# Side-chain replacements in a minibinder against a single-stranded DNA-binding protein

The starting design was a helical minibinder of 91 residues, set against a single-stranded DNA-binding protein from Neisseriaceae. All structures and binding effects described here were computed, not measured.

Target sequence: MIDGVLSGKLLLPPKTMYTVRGTEYVIAKMTVYGYANSNLQVENLDGDIIAFDRAVCAELKNKKQGDVFSILGTITPILKKKPSTGQELPLTLYITARKLYDGYVTDQARGKGKIFQVLGC

Starting design: SLRELAEYYAKQGDTRNIVIITLMLLQKRAKYASPENRAFIERAIENARKRYGLEGVELIEISDEDAEDLEELVEKNPVVKIIFMDILLNQ

Structure prediction before any mutation:
């Protein structure tokens, strides 16, 4: 189980769902940005997001398709297989969102340093 | 209880039975959902039935009490949560 911050782009409008008792939660899909420099290339990954916290739900449901933002949360990477064939699928990140930030945020910005924000295109 | 059974299946890695239980919860939610969310949930159920070969499996109606127990399990159990998210987000 991994706790961390990741950044990415919302692929579809977020979906507000309700439990049987009417408790709100929000689900979403995003492209989680990788990282690249001259020595390293980390590919973008699919991210599946769920939010249960009311404040996080309120922020997430106001995001629009194509918005770039960052998530602090619990991250579970899963290498899936198709049930019917056993074919290996690309890695997917399952994310329980605990906090959102506008734009792109690096971990180095938490202490001393700069927060880098990517304004939505 | 149905919650205890689902926890047992999660511990055993019995994905098929976790999916069946999750679909029964989603069927229950569909009855209380707005028309748009109901259509979304019903599509997710149909697609999951095809994906897991469950077209011949009857999804019984669960009690409100069992549904509440399962709602808590979806939030707290990582295996159940991931299967739940996969059904809804990867139709």
């Amino acid at each position: 189980m991994i706790d961390g911050v990741l950044s990415g782009k919302l692929l579809l409008p977020p979906k507000t769902m309700y439990t049987v008792r009417g408790t709100e939660y929000v689900i979403a899909k995003m492209t989680v940005y990788g990282y690249a420099n001259s020595n390293l290339q980390v590919e973008n990954l699919d991210g599946d997001i769920i939010a249960f916290d009311r404040a996080v739900c309120a922020e997430l449901k106001n995001k629009k398709q194509g918005d770039v933002f960052s998530i602090l949360g619990t991250i579970t990477p899963i290498l899936k297989k198709k049930p019917s064939t056993g074919q290996e699928l690309p890695l997917t990140l399952y994310i329980t969102a605990r906090k959102l930030y506008d734009g792109y945020v690096t971990d180095q910005a938490r202490g001393k340093g700069k927060i880098f924000q990517v304004l939505g295109c | 209880s149905l919650r205890e059974l689902a926890e047992y299946y999660a511990k055993q890695g019995d994905t098929r039975n976790i999916v069946i239980i999750t679909l029964m919860l989603l069927q229950k939610r569909a009855k209380y959902a707005s028309p748009e969310n109901r259509a979304f949930i019903e599509r997710a159920i149909e697609n999951a039935r095809k994906r897991y070969g469950l077209e011949g499996v009857e999804l019984i109606e669960i009690s409100d009490e069992d549904a509440e127990d399962l709602e808590e399990l979806v939030e707290k159990n990582p295996v159940v949560k991931i299967i739940f998210m996969d059904i809804l987000l990867n139709q």

Binder helices 2 and 4 flanked the target's Val20–Arg21 loop, while helix 3 rested on the strand bearing Lys15 and Met17. Helix 5 lay across the target's Ile27, Ile50 and Tyr94, ending near the charged Lys29, Asp48 and Lys80. Each trial began from the best design so far and was compared with it.

## Trial 1

Glutamine was put in place of both Lys81 and Met85 in binder helix 5. The lysine had hydrogen-bonded to target Thr96, and the methionine had packed against Asp48, Ile49, Ile50 and Tyr94. The modelled interface deteriorated, and the pair was dropped. Gln81 kept its bond and reached Ile50 and Phe52. Gln85 bonded to the Asp48 backbone but lost Ile49, and its amide probably suited this largely nonpolar patch less well.

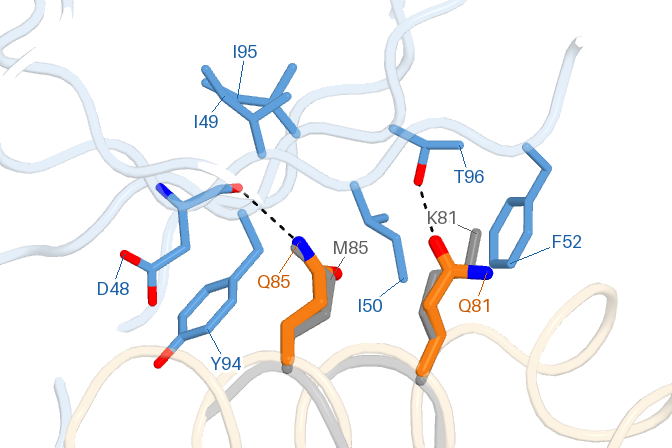
Glutamine at binder positions 81 and 85 near target Asp48, Ile50, Tyr94 and Thr96, with old side chains gray, new ones orange and target residues blue. Dashes in these pictures mark polar contacts in a single prediction; the text goes by what most predictions agree on, which may be fewer bonds.

## Trial 2

The binder received tyrosine in place of Glu68 (helix 4), the salt-bridge partner of target Arg21, and arginine in place of Lys81, which bonded to Thr96. The calculation favored the pair, and both were carried forward. Tyr68 packed against Val20 and Arg21, while Arg81 held Thr96 and added Ile50 and Phe52. Broader packing may have outweighed the lost salt bridge.

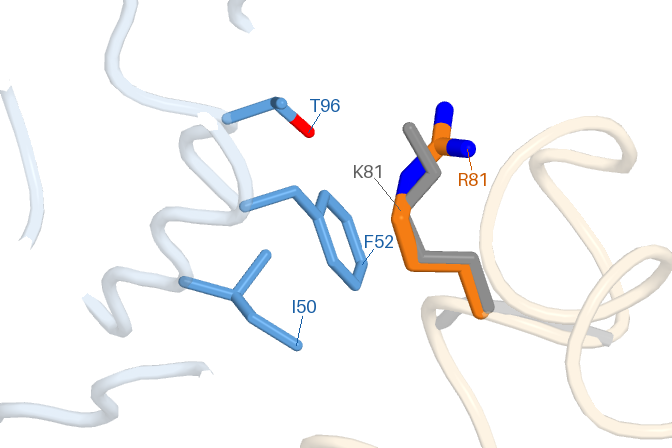
Arginine in place of Lys81, with target Ile50, Phe52 and Thr96.

## Trial 3

Binder helix 3 took histidine in place of Asn37, which bonded to target Lys15 and the Thr16 backbone, and isoleucine in place of Tyr52, which touched Pro83. This was expected to reduce affinity and was not kept. His37 retained Thr16 and met Tyr18, but Ile52 had no steady contact. Both binder residues 36 and 37 released Lys15, a plausible cost.

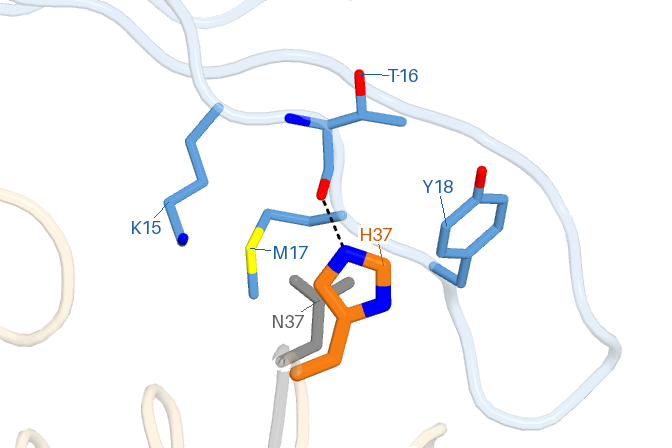
Histidine in place of Asn37, with target Lys15 through Tyr18.

## Trial 4

Methionine went in place of binder Phe40 (helix 3), which covered target Lys15, Met17 and Ile27. Valine went in place of Leu89 (helix 5), which touched Ile27, Ala28, Lys29 and Asp48. The modelled interface deteriorated sharply, so both were discarded. Met40 reached only Met17, Val89 missed Ala28, and the polar links to Lys15 vanished. Thinner coverage around Ile27 may have contributed.

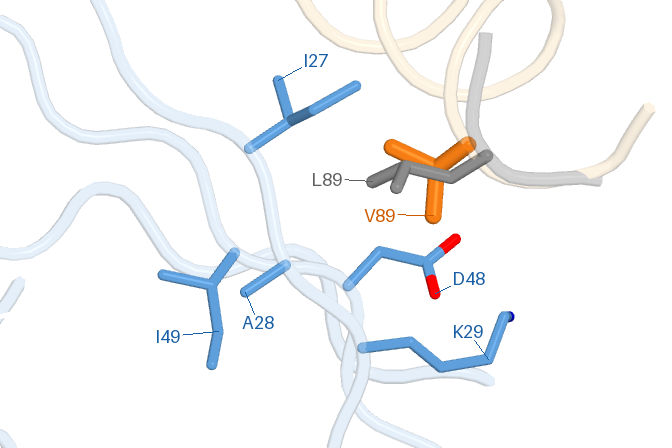
Valine in place of Leu89, with target Ile27, Ala28, Lys29 and Asp48.

## Trial 5

The binder was given lysine in place of Arg51 (helix 3), beside target Pro83, and leucine in place of Glu71 (helix 4), which touched Thr19 and Val20 and bonded to the latter's backbone. The calculation strongly disfavored the variant, and it was set aside. Lys51 made no lasting contact. Leu71 packed against Thr19 and Tyr25, but its inability to hydrogen-bond may have loosened the hold on the loop.

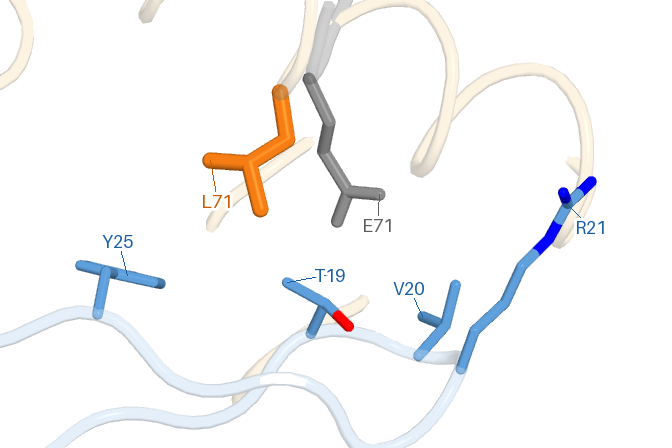
Leucine in place of Glu71, with target Thr19, Val20 and Tyr25.

## Trial 6

Leucine in place of binder Ala67 (helix 4), which grazed target Val20, accompanied aspartate in place of Asn90, a loop residue bonded to Lys29 and Asp48. Affinity was expected to fall, and neither was retained. Leu67 met Val20, and Asp90 formed salt bridges with Lys29 and Lys80. However, Asp90 also lay near the like-charged Asp48 and took over binder Asp86's bond to Tyr94, perhaps offsetting those gains.

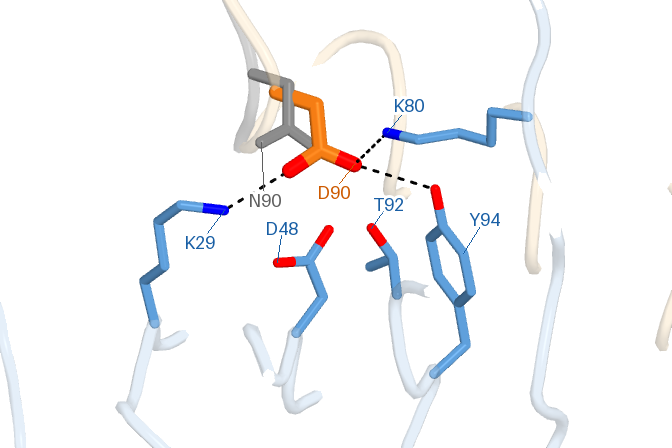
Aspartate in place of Asn90, with target Lys29, Asp48, Lys80 and Tyr94.

## Trial 7

Valine stood in place of binder Phe40, which covered target Lys15, Met17 and Ile27, and glycine in place of Phe84 (helix 5), which lay against Tyr25 and Ile50. The modelled interface was essentially unchanged, and the best design so far stayed. Neither new residue held a steady contact, and the bonds to Lys15 and Thr16 disappeared. Other binder residues closed on Val20, but the contacts do not readily explain why the losses were tolerated.

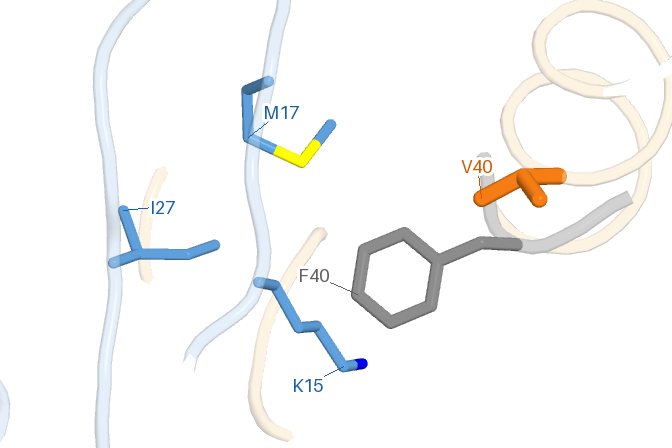
Valine in place of Phe40, with target Lys15, Met17 and Ile27.

## Trial 8

Glutamate returned in place of binder Tyr68, which touched target Val20 and Arg21, with glutamine in place of Met85, which lay against Ile49, Ile50 and their neighbors. A large reduction in affinity was predicted, and the pair was dropped. Glu68 regained the Arg21 salt bridge but left Val20. Gln85 again lost Ile49, consistent with a nonpolar preference there.

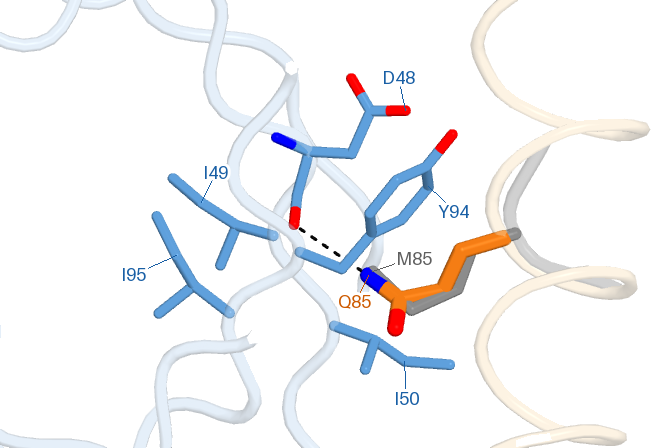
Glutamine in place of Met85, with target Asp48, Ile49, Ile50 and Tyr94.

## Trial 9

Glutamate in place of binder Tyr68, on the target's Val20–Arg21 loop, was next paired with phenylalanine in place of Leu89, beside Ile27 and Lys29. The calculation disfavored this combination, which was not kept. Glu68 again traded Val20 for the salt bridge. Phe89 retained leucine's partners, but binder Ile82 lost Ile78 and Met85 lost Ile49, suggesting that the ring disturbed helix 5's fit.

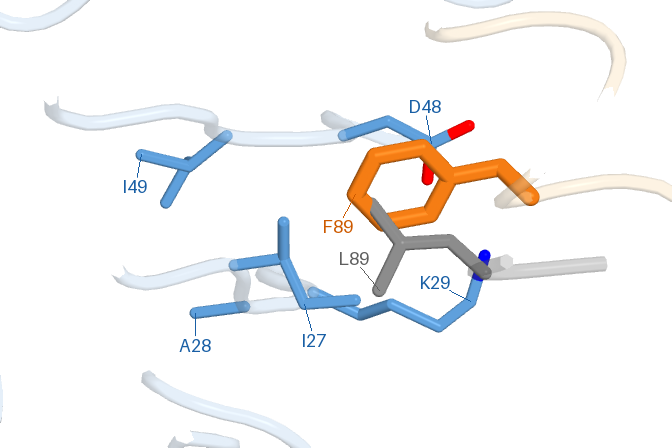
Phenylalanine in place of Leu89, with target Ile27, Ala28, Lys29 and Asp48.

## Trial 10

The binder took glutamine in place of Phe40, over target Lys15, Met17 and Ile27, and methionine in place of Glu71, against Thr19 and Val20. The modelled interface deteriorated greatly, and both were rejected. No reliable binding arrangement emerged, so contacts could not be assigned. Like leucine, methionine lacks a good hydrogen-bonding group for position 71, which may have mattered.

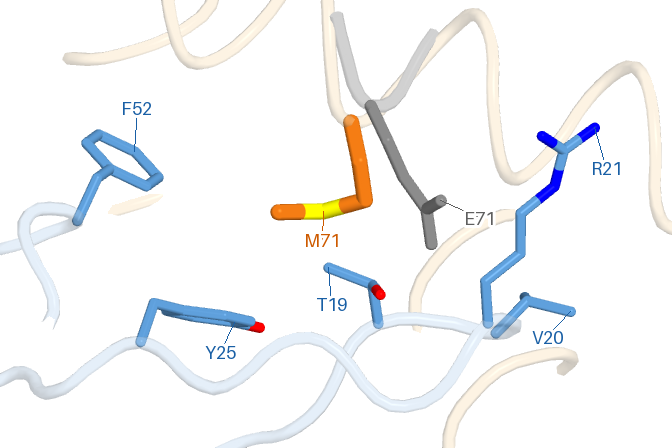
Methionine in place of Glu71, with target Thr19, Val20, Arg21 and Tyr25.

## Trial 11

Methionine in place of binder Phe40, over target Met17 and its neighbors, was combined with tyrosine in place of Asp86 (helix 5). The aspartate had sat near Asp48, formed a salt bridge with Lys80 and bonded to Tyr94. The pair was strongly disfavored by the calculation and abandoned. Met40 kept all of phenylalanine's partners this time. Tyr86 packed against Ile78, Lys80 and Tyr94 without either polar link, a likely source of the penalty.

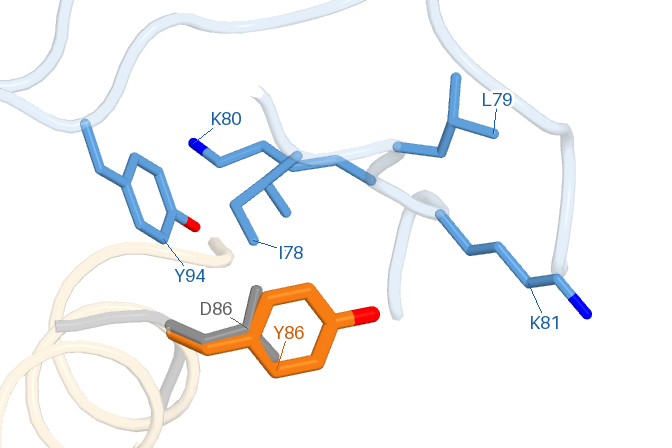
Tyrosine in place of Asp86, with target Ile78, Lys80 and Tyr94 and the old binder laid onto the new pose.

## Trial 12

Leucine was placed at binder Tyr52, next to target Pro83, and valine in place of Asp86, the partner of Lys80 and Tyr94. These replacements were expected to reduce affinity greatly and were discarded. The model could not position the binder with confidence. Valine can form neither of aspartate's polar links, which again suggested their value.

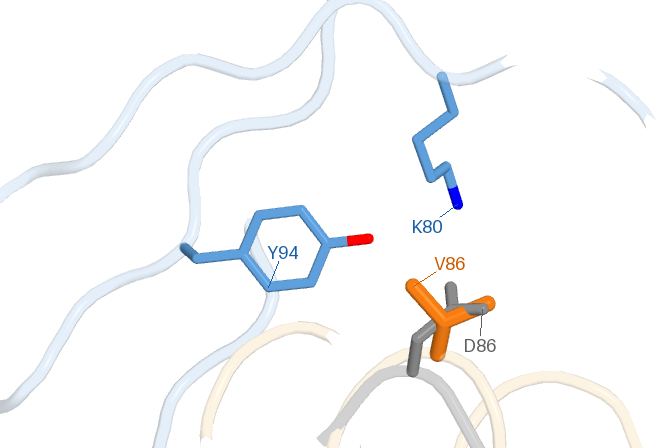
Valine in place of Asp86, with target Lys80 and Tyr94 and the variant laid onto the earlier design's pose.

## Trial 13

Glutamine went in place of binder Lys28 (helix 2), which only brushed target Val20, and tyrosine in place of Glu71, which held Thr19 and Val20. The modelled interface improved, and both were adopted. Gln28 remained marginal, whereas Tyr71 packed against Thr19 and Tyr25 and bonded to Tyr25. Binder Arg29 shifted from Tyr25 to the Tyr18 and Thr19 backbone. A ring able both to pack and to hydrogen-bond plausibly suited this site.

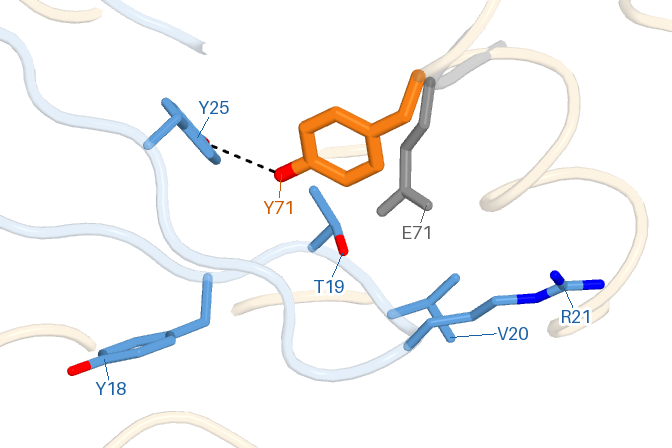
Tyrosine in place of Glu71, with target Thr19, Val20 and Tyr25.

## Trial 14

The binder received valine in place of Tyr68, against target Val20 and Arg21, and tryptophan in place of Leu88 (helix 5), against Ile27. Expected affinity dropped steeply, and neither was kept. Val68 retained both partners and Trp88 added Met17, but binder Arg81 left Ile50 and Phe52. The bulky indole may have shifted helix 5.

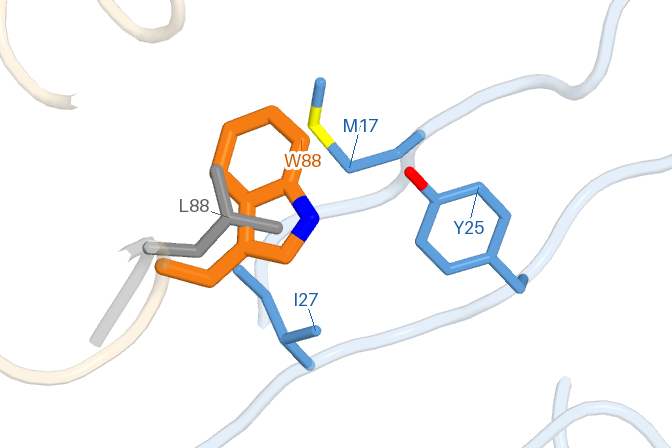
Tryptophan in place of Leu88, with target Met17, Tyr25 and Ile27.

## Trial 15

Valine was put in place of binder Arg29 (helix 2), which bonded to the target's Tyr18 and Thr19 backbone, and arginine in place of Asn90, which bonded to Lys29 and Asp48. The calculation weighed heavily against the pair, and it was dropped. Val29 scarcely reached Tyr18 and Val20, and Arg90 sat near the positive Lys80. Lost hydrogen bonds and repulsion were probable causes.

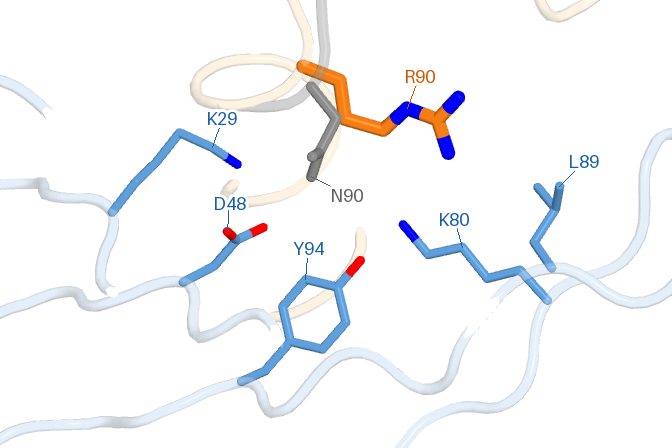
Arginine in place of Asn90, with target Lys29, Asp48 and Lys80.

## Trial 16

Glutamine in place of binder Arg29, which held target Tyr18, Thr19 and Val20, came with glutamate in place of Tyr68, against Val20 and Arg21. The pair was expected to enhance affinity and was retained. Gln29 packed against Tyr18 and Tyr25, bonding to the former's backbone and to Tyr25. Glu68 now bonded to Thr19 and the Val20–Arg21 backbone, while binder Tyr71 moved to Val20. These new bonds may explain why glutamate fared better than in trials 8 and 9.

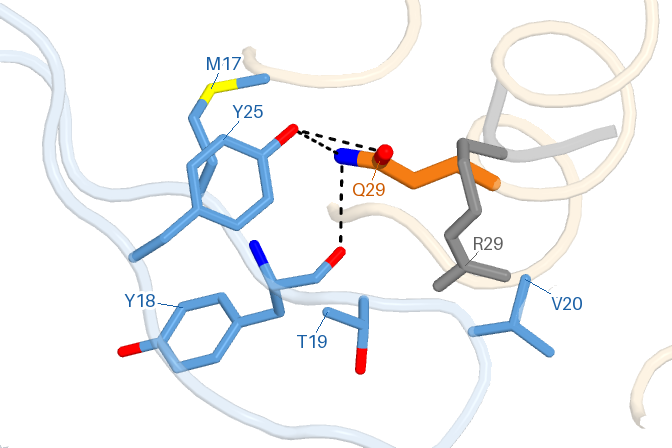
Glutamine in place of Arg29, with target Tyr18, Thr19, Val20 and Tyr25.

## The final design and the target's preferences

The best design came from trial 16. It had a confidently modelled interface and was strongly favored over the start, differing by Gln28, Gln29, Tyr71 and Arg81.

Final design: SLRELAEYYAKQGDTRNIVIITLMLLQQQAKYASPENRAFIERAIENARKRYGLEGVELIEISDEDAEDLYELVEKNPVVRIIFMDILLNQ

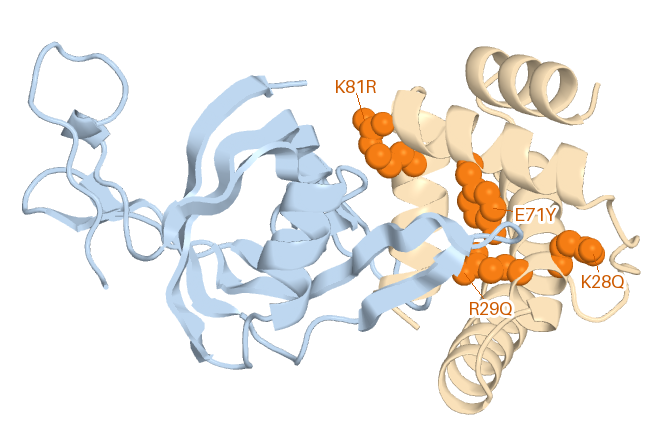
The final complex, with the target pale blue, the binder pale orange and side chains that differ from the start as orange spheres.

Because replacements came in pairs, preferences at single positions remain inferences. Around the target's Tyr18–Arg21 segment and Tyr25, the predictions favored side chains that both pack and hydrogen-bond: binder Gln29, Tyr71 and, alongside these, Glu68. Variants with purely nonpolar residues at 29 or 71 fared poorly.

Along helix 5, they favored Arg81 reaching target Ile50 and Thr96, and medium-sized nonpolar Met85, Leu88 and Leu89 over Ile50 and Ile27. At the charged edge, they favored Asp86 for target Lys80 and Tyr94, and neutral Asn90 between Lys29 and Asp48. Binder Glu36, Asn37 and Phe40 held the Lys15–Met17 strand, although trial 7 showed that these contacts could be lost without a computed penalty.

The predictions argued against glutamine at 85, large rings at 88 or 89, valine at 89, removing the carboxylate at 86, and either charge at 90.